The target is an acyl-CoA thioesterase from Citricoccus nitrophenolicus.

Target sequence: MSAPFEFEMDLRWSDQDAQGHVNNARIVTLAEEARIRFLAFLVSRGEDSGEGGNVVVARQEIDYHAETRYAPSITLLVSVVRIGTKSYTLRQQGIQDGRAVFTVDSIVVRTDGSGSSRALTEDERAVLEAWTLRE

Starting minibinder: MELDPKREFVFDDLEAFLESEEFQEYEAAIRANGYELVYRSRSPRSNVSYDYRNPDGDLYLVLRDGNRIFGVLIRR

A model of the two together, with the target as the first chain:
């Protein structure tokens, strides 16, 4: 599958800063909202490891491509861009006017029930590969 | 009225299913458990059909993949 996970999220007038731009803290929250729903989507389809599918976010990198402006809603995309041994990178993007206005790459580490990291299973890797962004 | 933390439906016709008594009773159960509808998708490509939240910040999500609807509770 080459299409990313996609949905819309409402924006609020109060999401704007004094400059009329959606503030950076809200952008981080929007990326988190997108990530949460993508991971829930994977769990709901029964693609969880059975050890709870727990993860932690180890690192995030944020690119602001343009001002994120207020609108009634914003389209959010999630895809996988790298799969490692115990981790993978999710790309969360906000779309306005047909283009990405921000991109958040989050390194997600698979954990076991005790909170320690563990290797991805073959099945987990296959699921993530199905959502990997193509060039 | 108990709310299943994970639920799946399979359907033939999405519009007919969303208007069905089965789905309406399910949505009513979500609201009866203190969840309020925050967002309903307007896009046929959306993987999130309904987004519910309660006062504690928990989410109940109604997600779609093809001819399947998935309900899932996420505690915050």
């Amino acid at each position: 599958m080459s299409a990313p996970f996609e949905f819309e999220m409402d924006l609020r007038w109060s999401d704007q800063d004094a400059q009329g731009h959606v503030n950076n803290a809200r952008i981080v929250t929007l990326a988190e909202e997108a990530r949460i729903r993508f991971l829930a989507f994977l769990v709901s389809r029964g693609e969880d490891s059975g050890e709870g599918g727990n993860v932690v976010v180890a690192r995030q990198e944020i690119d602001y491509h343009a001002e994120t402006r207020y609108a009634p809603s914003i389209t959010l995309l999630v895809s996988v861009v790298r799969i490692g041994t115990k981790s993978y990178t999710l790309r969360q993007q906000g779309i306005q006017d047909g283009r990405a206005v921000f991109t958040v790459d989050s390194i997600v580490v698979r954990t076991d029930g005790s909170g320690s990291s563990r290797a991805l299973t073959e099945d987990e890797r296959a699921v993530l590969e199905a959502w990997t962004l193509r060039e | 009225m108990e709310l299943d933390p994970k639920r799946e439906f399979v359907f033939d016709d999405l519009e007919a299913f969303l208007e069905s008594e089965e789905f309406q009773e399910y949505e009513a159960a979500i609201r009866a458990n203190g969840y309020e509808l925050v967002y309903r998708s307007r896009s046929p490509r959306s993987n999130v059909s309904y987004d519910y939240r309660n006062p504690d910040g928990d989410l109940y999500l109604v997600l779609r993949d093809g001819n399947r609807i998935f309900g899932v509770l996420i505690r915050r």

Every structure and binding change here is computed, reflecting how a model judges each mutant's interface, and none is measured.

Problem. Our reference, the best design so far, is at first the starting binder. Its Leu59 grazes target Ile36 and Arg37, Leu63 packs against target Ala40 and Phe41, and Val72 against target Ser44. Does putting valine in place of Leu59, lysine in place of Leu63 and serine in place of Val72 sacrifice binding strength?

Solution. Yes, predicted strength falls sharply, and the model finds no convincing pose. Charged and polar groups probably suit this helical patch poorly, though no one replacement can be blamed.

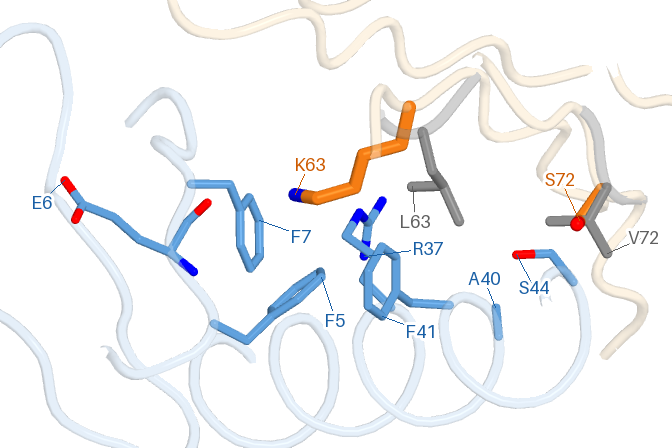
Lysine in place of Leu63 and serine in place of Val72, overlaid on the reference pose near target Ala40, Phe41 and Ser44, with old side chains gray, new ones orange and target residues blue. Throughout, dashed lines are the polar contacts of just the one model drawn; only those that persist from model to model count as bonds in the text.

Problem. In a binder loop, Ser43 brushes target Glu6 and Arg45 forms a salt bridge with it. Tell me what asparagine in place of Ser43 and leucine in place of Arg45 do to affinity.

Solution. They leave predicted affinity about the same, so the reference stays. Asn43 grazes target Glu6 and Glu8, while Leu45 makes no lasting contact. The salt bridge appears dispensable.

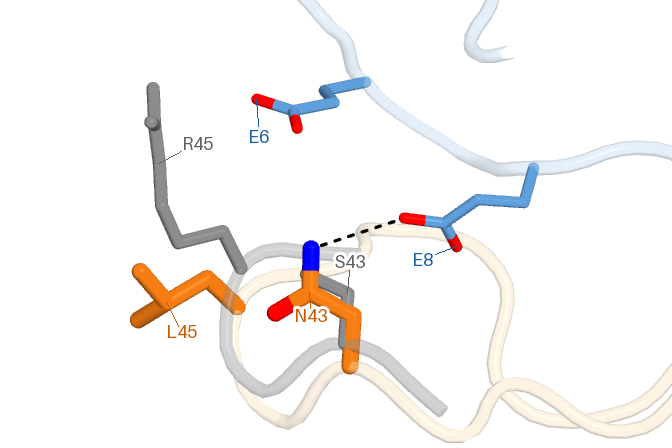
Asparagine in place of Ser43 and leucine in place of Arg45, with target Glu6 and Glu8.

Problem. Binder Asp51, on the third strand, pairs with target Arg37, while binder Arg76 has no stable partner. What's the verdict on glutamate in place of Asp51 and lysine in place of Arg76?

Solution. Favorable: predicted binding is stronger, and this mutant becomes the reference. Glu51 keeps the salt bridge and Lys76 stays free, though binder Val48 and Leu63 lose their packing on target Arg37 and Ala40, respectively. Glutamate's longer reach may help, but the replacements are not separated here.

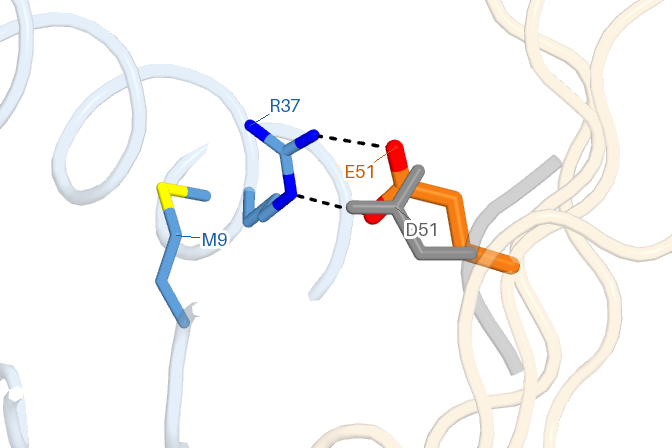
Glutamate in place of Asp51, with target Met9 and Arg37.

Problem. Binder Lys6 hydrogen-bonds to the backbone of target Val43 and Gly46 and rests against target Ser44. Up, down, or flat: binding with methionine in place of Lys6?

Solution. Flat, in the prediction, and the reference stands. Met6 packs against target Val43 and Ser44, perhaps making up for the lost hydrogen bonds.

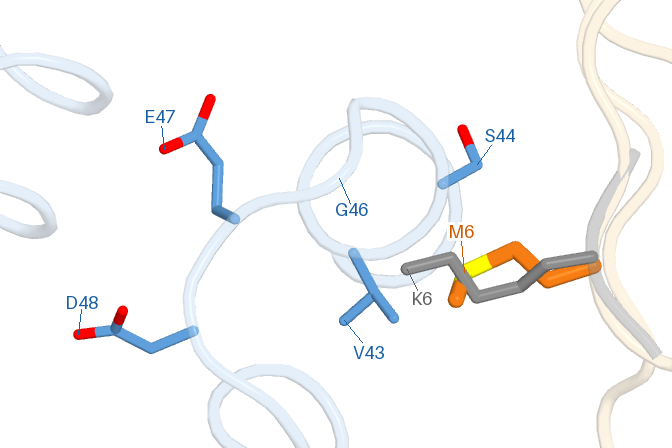
Methionine in place of Lys6, with target Val43, Ser44 and Gly46.

Problem. Binder Arg64, on the fourth strand, only skims target Phe41. Does phenylalanine in place of Arg64 sacrifice binding strength?

Solution. Yes, the predicted loss is large, with no reliable pose, and we keep the reference. So faint a contact does not explain this; the arginine may matter to the binder's own structure.

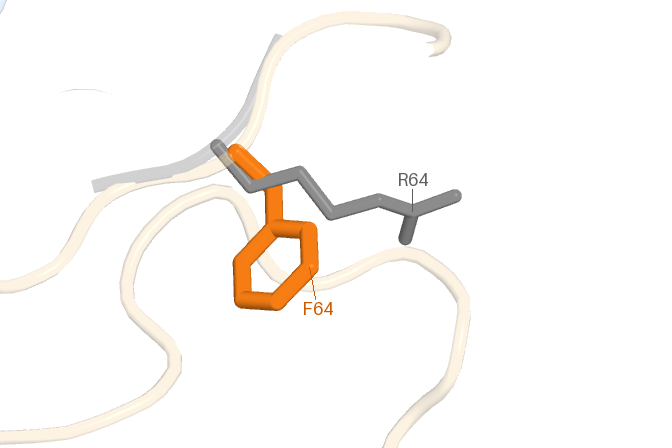
Phenylalanine in place of Arg64, with no target residue near enough to draw.

Problem. Binder Glu51 forms a salt bridge with target Arg37. Tell me what threonine in place of Glu51 does to affinity.

Solution. It lowers predicted affinity and is not kept. Thr51 hardly reaches the arginine, and binder Lys6 loses its hydrogen bond to target Val43. A short, neutral side chain is probably a poor substitute for the complementary charge.

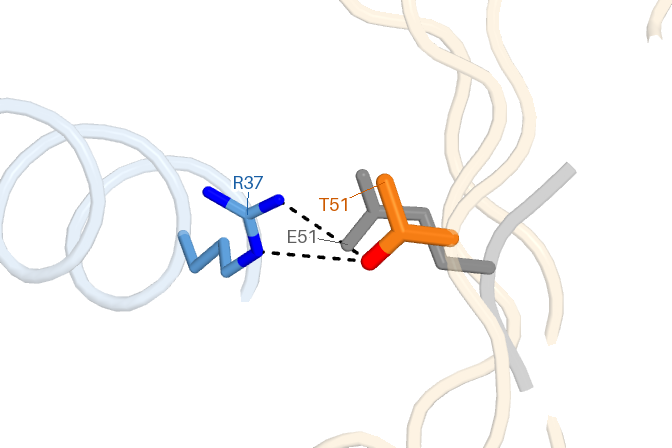
Threonine in place of Glu51, with target Arg37.

Problem. Binder Ser49, on the third strand, has no steady hold on the target. What's the verdict on leucine in place of Ser49?

Solution. Favorable: modelled binding strengthens, and this is the new reference. Leu49 makes no lasting contact either, so the interface offers no explanation. Leucine may steady the binder's sheet.

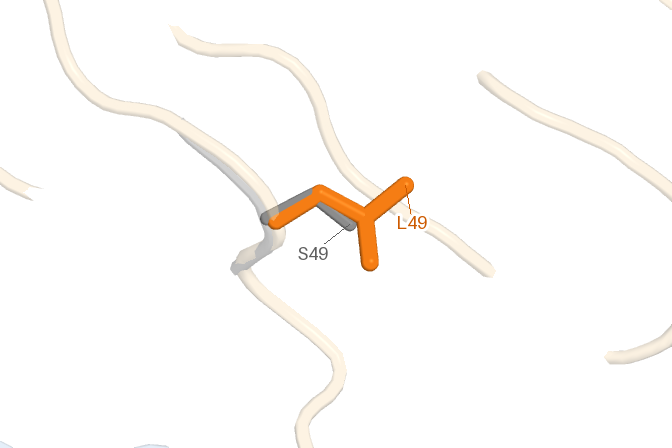
Leucine in place of Ser49, with no target residue within drawing range.

Problem. Binder Asn47 packs against target Phe5 and hydrogen-bonds to the backbone of target Glu6. Binder Glu51 pairs with target Arg37, and binder Val72 rests on target Ala40. Up, down, or flat: binding with phenylalanine in place of Asn47, threonine in place of Glu51 and isoleucine in place of Val72?

Solution. Far down, by prediction, so the reference holds. Phe47 touches target Met1, Phe5, Glu6, Phe41 and Trp131, keeping the backbone-to-backbone bond but losing the side-chain one. Ile72 spreads onto target Val43 and Ser44, Thr51 gives up the salt bridge, and the pose shifts. Threonine already hurt alone, and the added bulk may displace the binder.

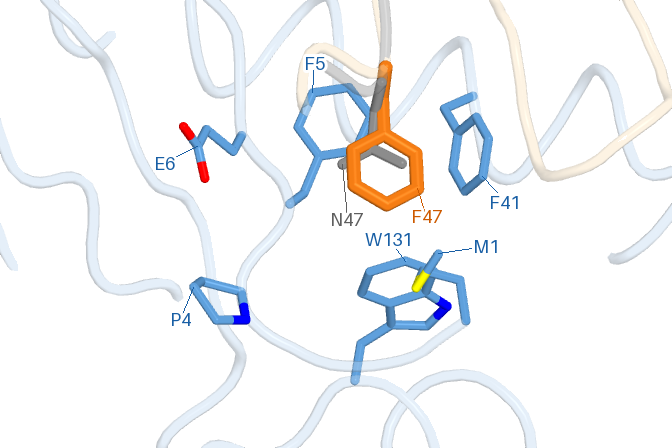
Phenylalanine in place of Asn47, with target Met1, Phe5, Glu6, Phe41 and Trp131.

Problem. Binder Arg45 pairs with target Glu6, binder Asn47 holds target Phe5 and the Glu6 backbone, and binder Leu59 grazes target Arg37. Does putting leucine in place of Arg45, glutamine in place of Asn47 and tyrosine in place of Leu59 sacrifice binding strength?

Solution. Yes, predicted strength drops steeply, and the mutant is set aside. Gln47 keeps asparagine's contacts, Leu45 loses the salt bridge, and Tyr59 still only grazes the target. Small gains and losses elsewhere leave the drop unexplained. Leu45 was tolerated earlier, which casts suspicion on the other two.

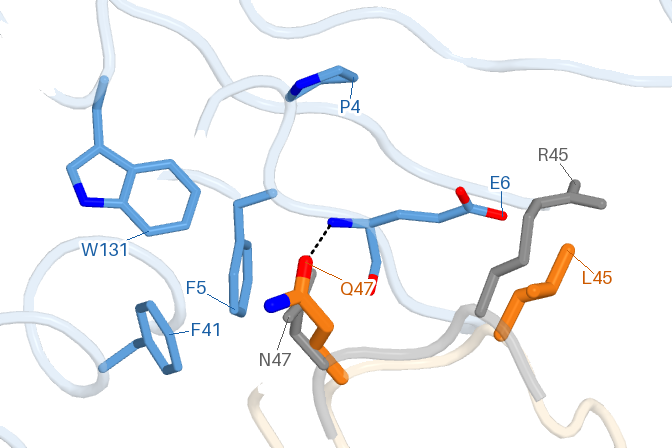
Glutamine in place of Asn47 and leucine in place of Arg45, with target Phe5, Glu6 and Phe41.

Problem. Binder Ile74 packs against target Ala40, while binder Tyr50 and Lys76 have no regular partners. Tell me what methionine in place of Tyr50, valine in place of Ile74 and arginine in place of Lys76 do to affinity.

Solution. They raise predicted affinity, and all three enter the reference. Val74 lightly touches target Ile36 and Ala40, the other two remain free, and binder Tyr39 stops packing on target Glu8. A smaller residue may let the sheet settle against the helix, but the contacts do not show why this mutant gains.

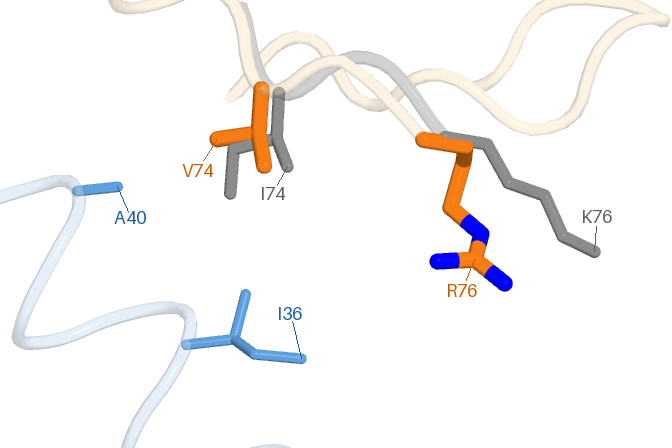
Valine in place of Ile74 and arginine in place of Lys76, with target Ile36 and Ala40.

Problem. Binder Lys6 bonds to the backbone of target Val43 and Gly46 and lies against target Ser44 and Ser49. Binder Glu51 pairs with target Arg37. What's the verdict on histidine in place of Lys6 and aspartate in place of Glu51?

Solution. Unfavorable: predicted binding is much weaker, with no trustworthy pose, and the reference remains. Aspartate formed the salt bridge in the starting design, so the rigid histidine ring is a plausible, though unproven, cause.

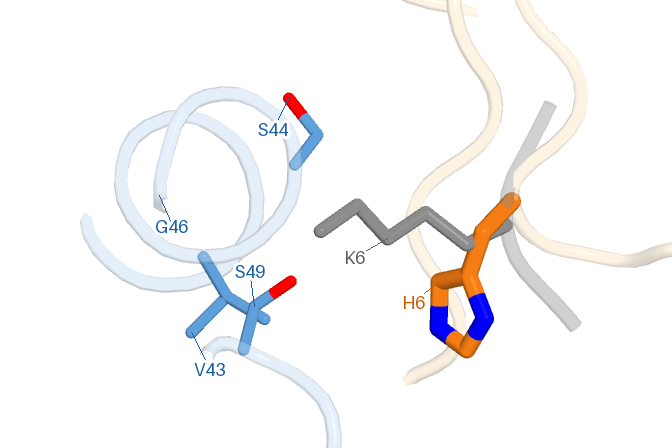
Histidine in place of Lys6, overlaid on the reference pose near target Val43, Ser44, Gly46 and Ser49.

Problem. Binder Ser46 lightly touches target Glu6, Phe7 and Glu8, and binder Arg64 skims target Phe41. Up, down, or flat: binding with histidine in place of Ser46 and threonine in place of Arg64?

Solution. Down, the model predicts, so neither is kept. His46 packs against all three of serine's neighbors and Thr64 still skims target Phe41, while binder Asp65 leaves target Trp131. Losing Arg64 may again be the cost, although histidine could share the blame.

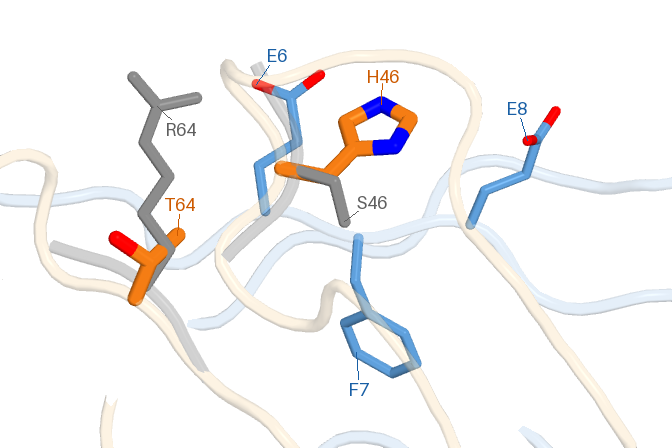
Histidine in place of Ser46 and threonine in place of Arg64, with target Glu6, Phe7 and Glu8.

Problem. Binder Arg45 now just brushes target Glu6, binder Asn47 holds target Phe5 and the Glu6 backbone, and binder Arg68 sits near the like-charged target Arg45. Does putting asparagine in place of Arg45, valine in place of Asn47 and glutamate in place of Arg68 sacrifice binding strength?

Solution. Yes, a great deal of predicted strength, and the reference stays. Binder Glu68 and Glu8 both gain salt bridges to target Arg45, and Asn45 still brushes target Glu6. Val47 packs against target Met1, Phe5 and Phe41 but cannot make asparagine's side-chain hydrogen bond, a loss that may outweigh the new charge pairs.

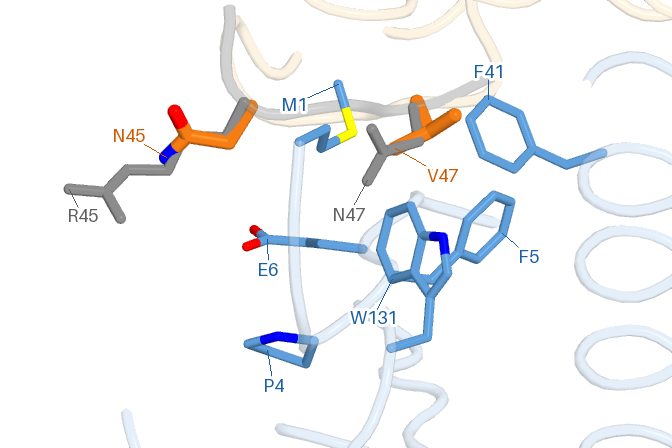
Valine in place of Asn47 and asparagine in place of Arg45, with target Met1, Phe5, Glu6 and Phe41.

Problem. Take the same two binder loop residues, beside target Phe5 and Glu6. Tell me what asparagine in place of Arg45 and aspartate in place of Asn47 do to affinity.

Solution. They lower predicted affinity greatly, leaving no credible pose, and are dropped. Aspartate lacks the amide's hydrogen-bond donor and brings negative charge toward target Glu6. That could explain it, though Asn45 is never tested alone.

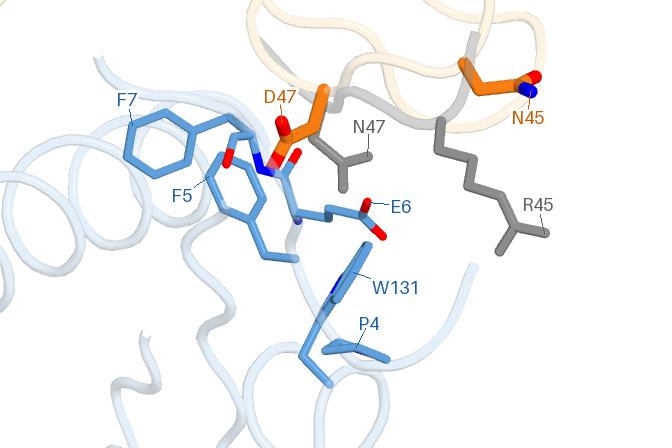
Aspartate in place of Asn47 and asparagine in place of Arg45, overlaid on the reference pose near target Phe5, Glu6 and Phe7.

Problem. Binder Tyr39, on the second strand, hydrogen-bonds to the backbone of target Glu8. What's the verdict on methionine in place of Tyr39?

Solution. Unfavorable: computed binding weakens, and the reference is unchanged. Met39 only grazes target Glu8, and binder Asp65 loses touch with target Trp131. The missing hydroxyl could matter, or methionine itself may fit poorly.

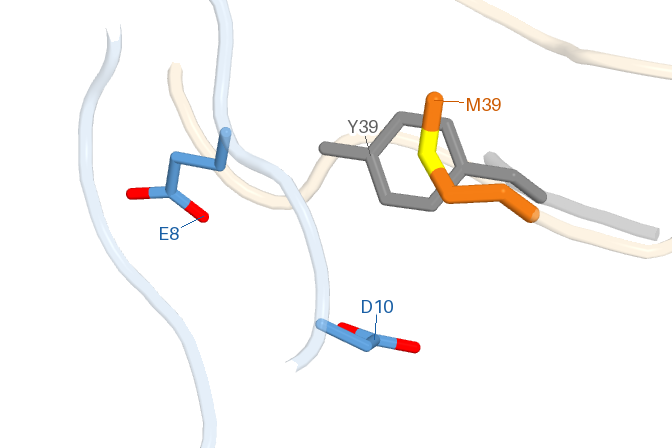
Methionine in place of Tyr39, with target Glu8 and Asp10.

Problem. Binder Lys6 bonds to the backbone of target Val43 and Gly46, and binder Tyr39 to that of target Glu8. Up, down, or flat: binding with methionine in place of Lys6 and alanine in place of Tyr39?

Solution. Flat, as modelled, so we keep the reference. Met6 packs against target Val43 and Ser44, and Ala39 has no lasting contact. The tyrosine's bond thus seems optional, and its loss alone is unlikely to explain the Met39 result.

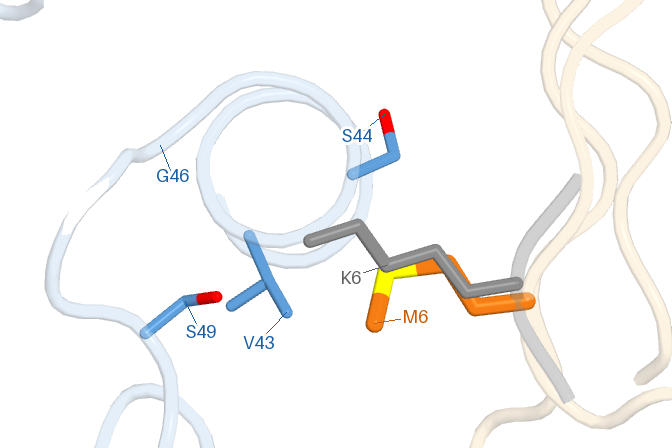
Methionine in place of Lys6, with target Val43, Ser44, Gly46 and Ser49.

Problem. In this reference, binder Lys6 touches target Ser49 as well as Val43, Ser44 and Gly46. Does methionine in place of Lys6, alone, sacrifice binding strength?

Solution. No, predicted strength is preserved, and the reference stands. Met6 again lies against target Val43 and Ser44, suggesting that a long, flexible chain suffices.

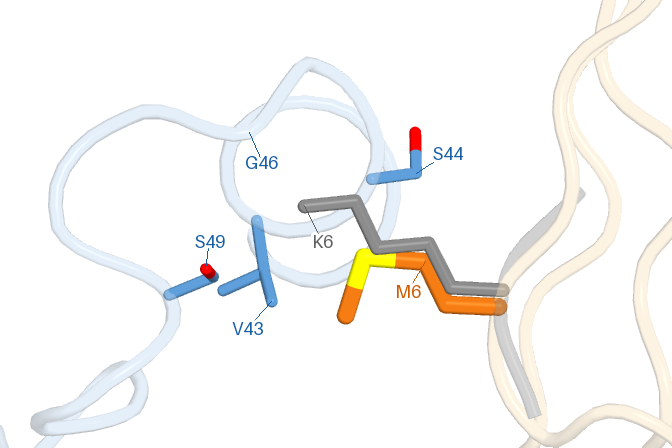
Methionine in place of Lys6, beside target Val43, Ser44, Gly46 and Ser49.

Problem. Binder Lys6 has those same partners, while binder Arg40 has no steady one. Tell me what methionine in place of Lys6 and glutamine in place of Arg40 do to affinity.

Solution. They leave predicted affinity essentially unchanged and are not adopted. Met6 packs as before, Gln40 stays free, and binder Asp65 slips off target Trp131. Neither that contact nor the charge at binder position 40 seems essential.

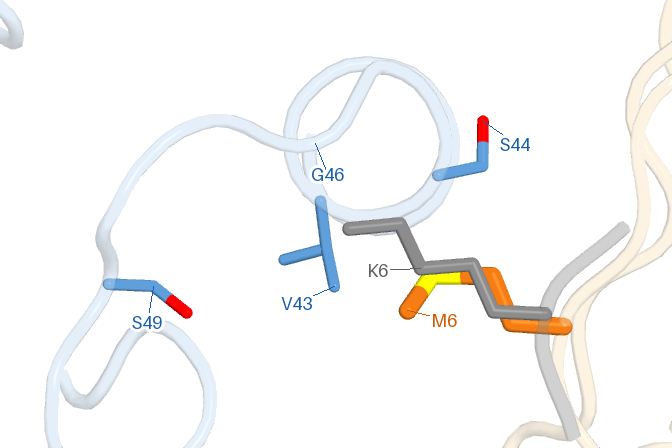
Methionine in place of Lys6, near target Val43, Ser44, Gly46 and Ser49.

The best design is the last reference, with leucine in place of Ser49, methionine in place of Tyr50, glutamate in place of Asp51 and valine in place of Ile74. Its modelled interface is confident, and its predicted binding is far better than at the start.

Final minibinder: MELDPKREFVFDDLEAFLESEEFQEYEAAIRANGYELVYRSRSPRSNVLMEYRNPDGDLYLVLRDGNRIFGVLVRR

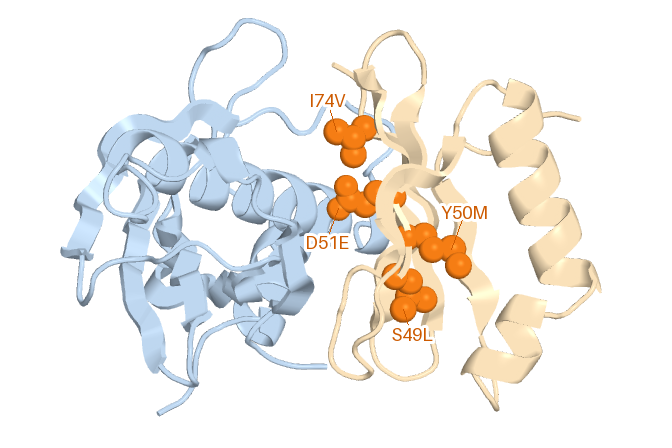
The whole final complex, with the target pale blue, the binder pale orange and side chains that differ from the start as orange spheres.

What does this target want? The predictions favor a binder loop that meets its edge strand: Asn47 bonding to the backbone of target Glu6, and Val48 against target Phe5 and Phe7. Every mutant lacking Asn47 fares far worse, though each carries other replacements too.

Along the target helix, they favor nonpolar side chains at binder positions 61, 63, 70 and 72, covering target Arg37, Ala40, Phe41 and Ser44. Acids supply the charge pairs, binder Glu51 with target Arg37 and binder Asp65 with target Arg45. Binder position 6 takes lysine or methionine, while leucine at 49 and arginine at 64 are favored despite little or no contact.

The predictions argue against polar groups on the nonpolar patch, losing the acid at binder position 51, methionine at 39 and possibly histidine at 6. They also warn against trusting extra packing or salt bridges, since several mutants gain these and are still expected to bind more weakly.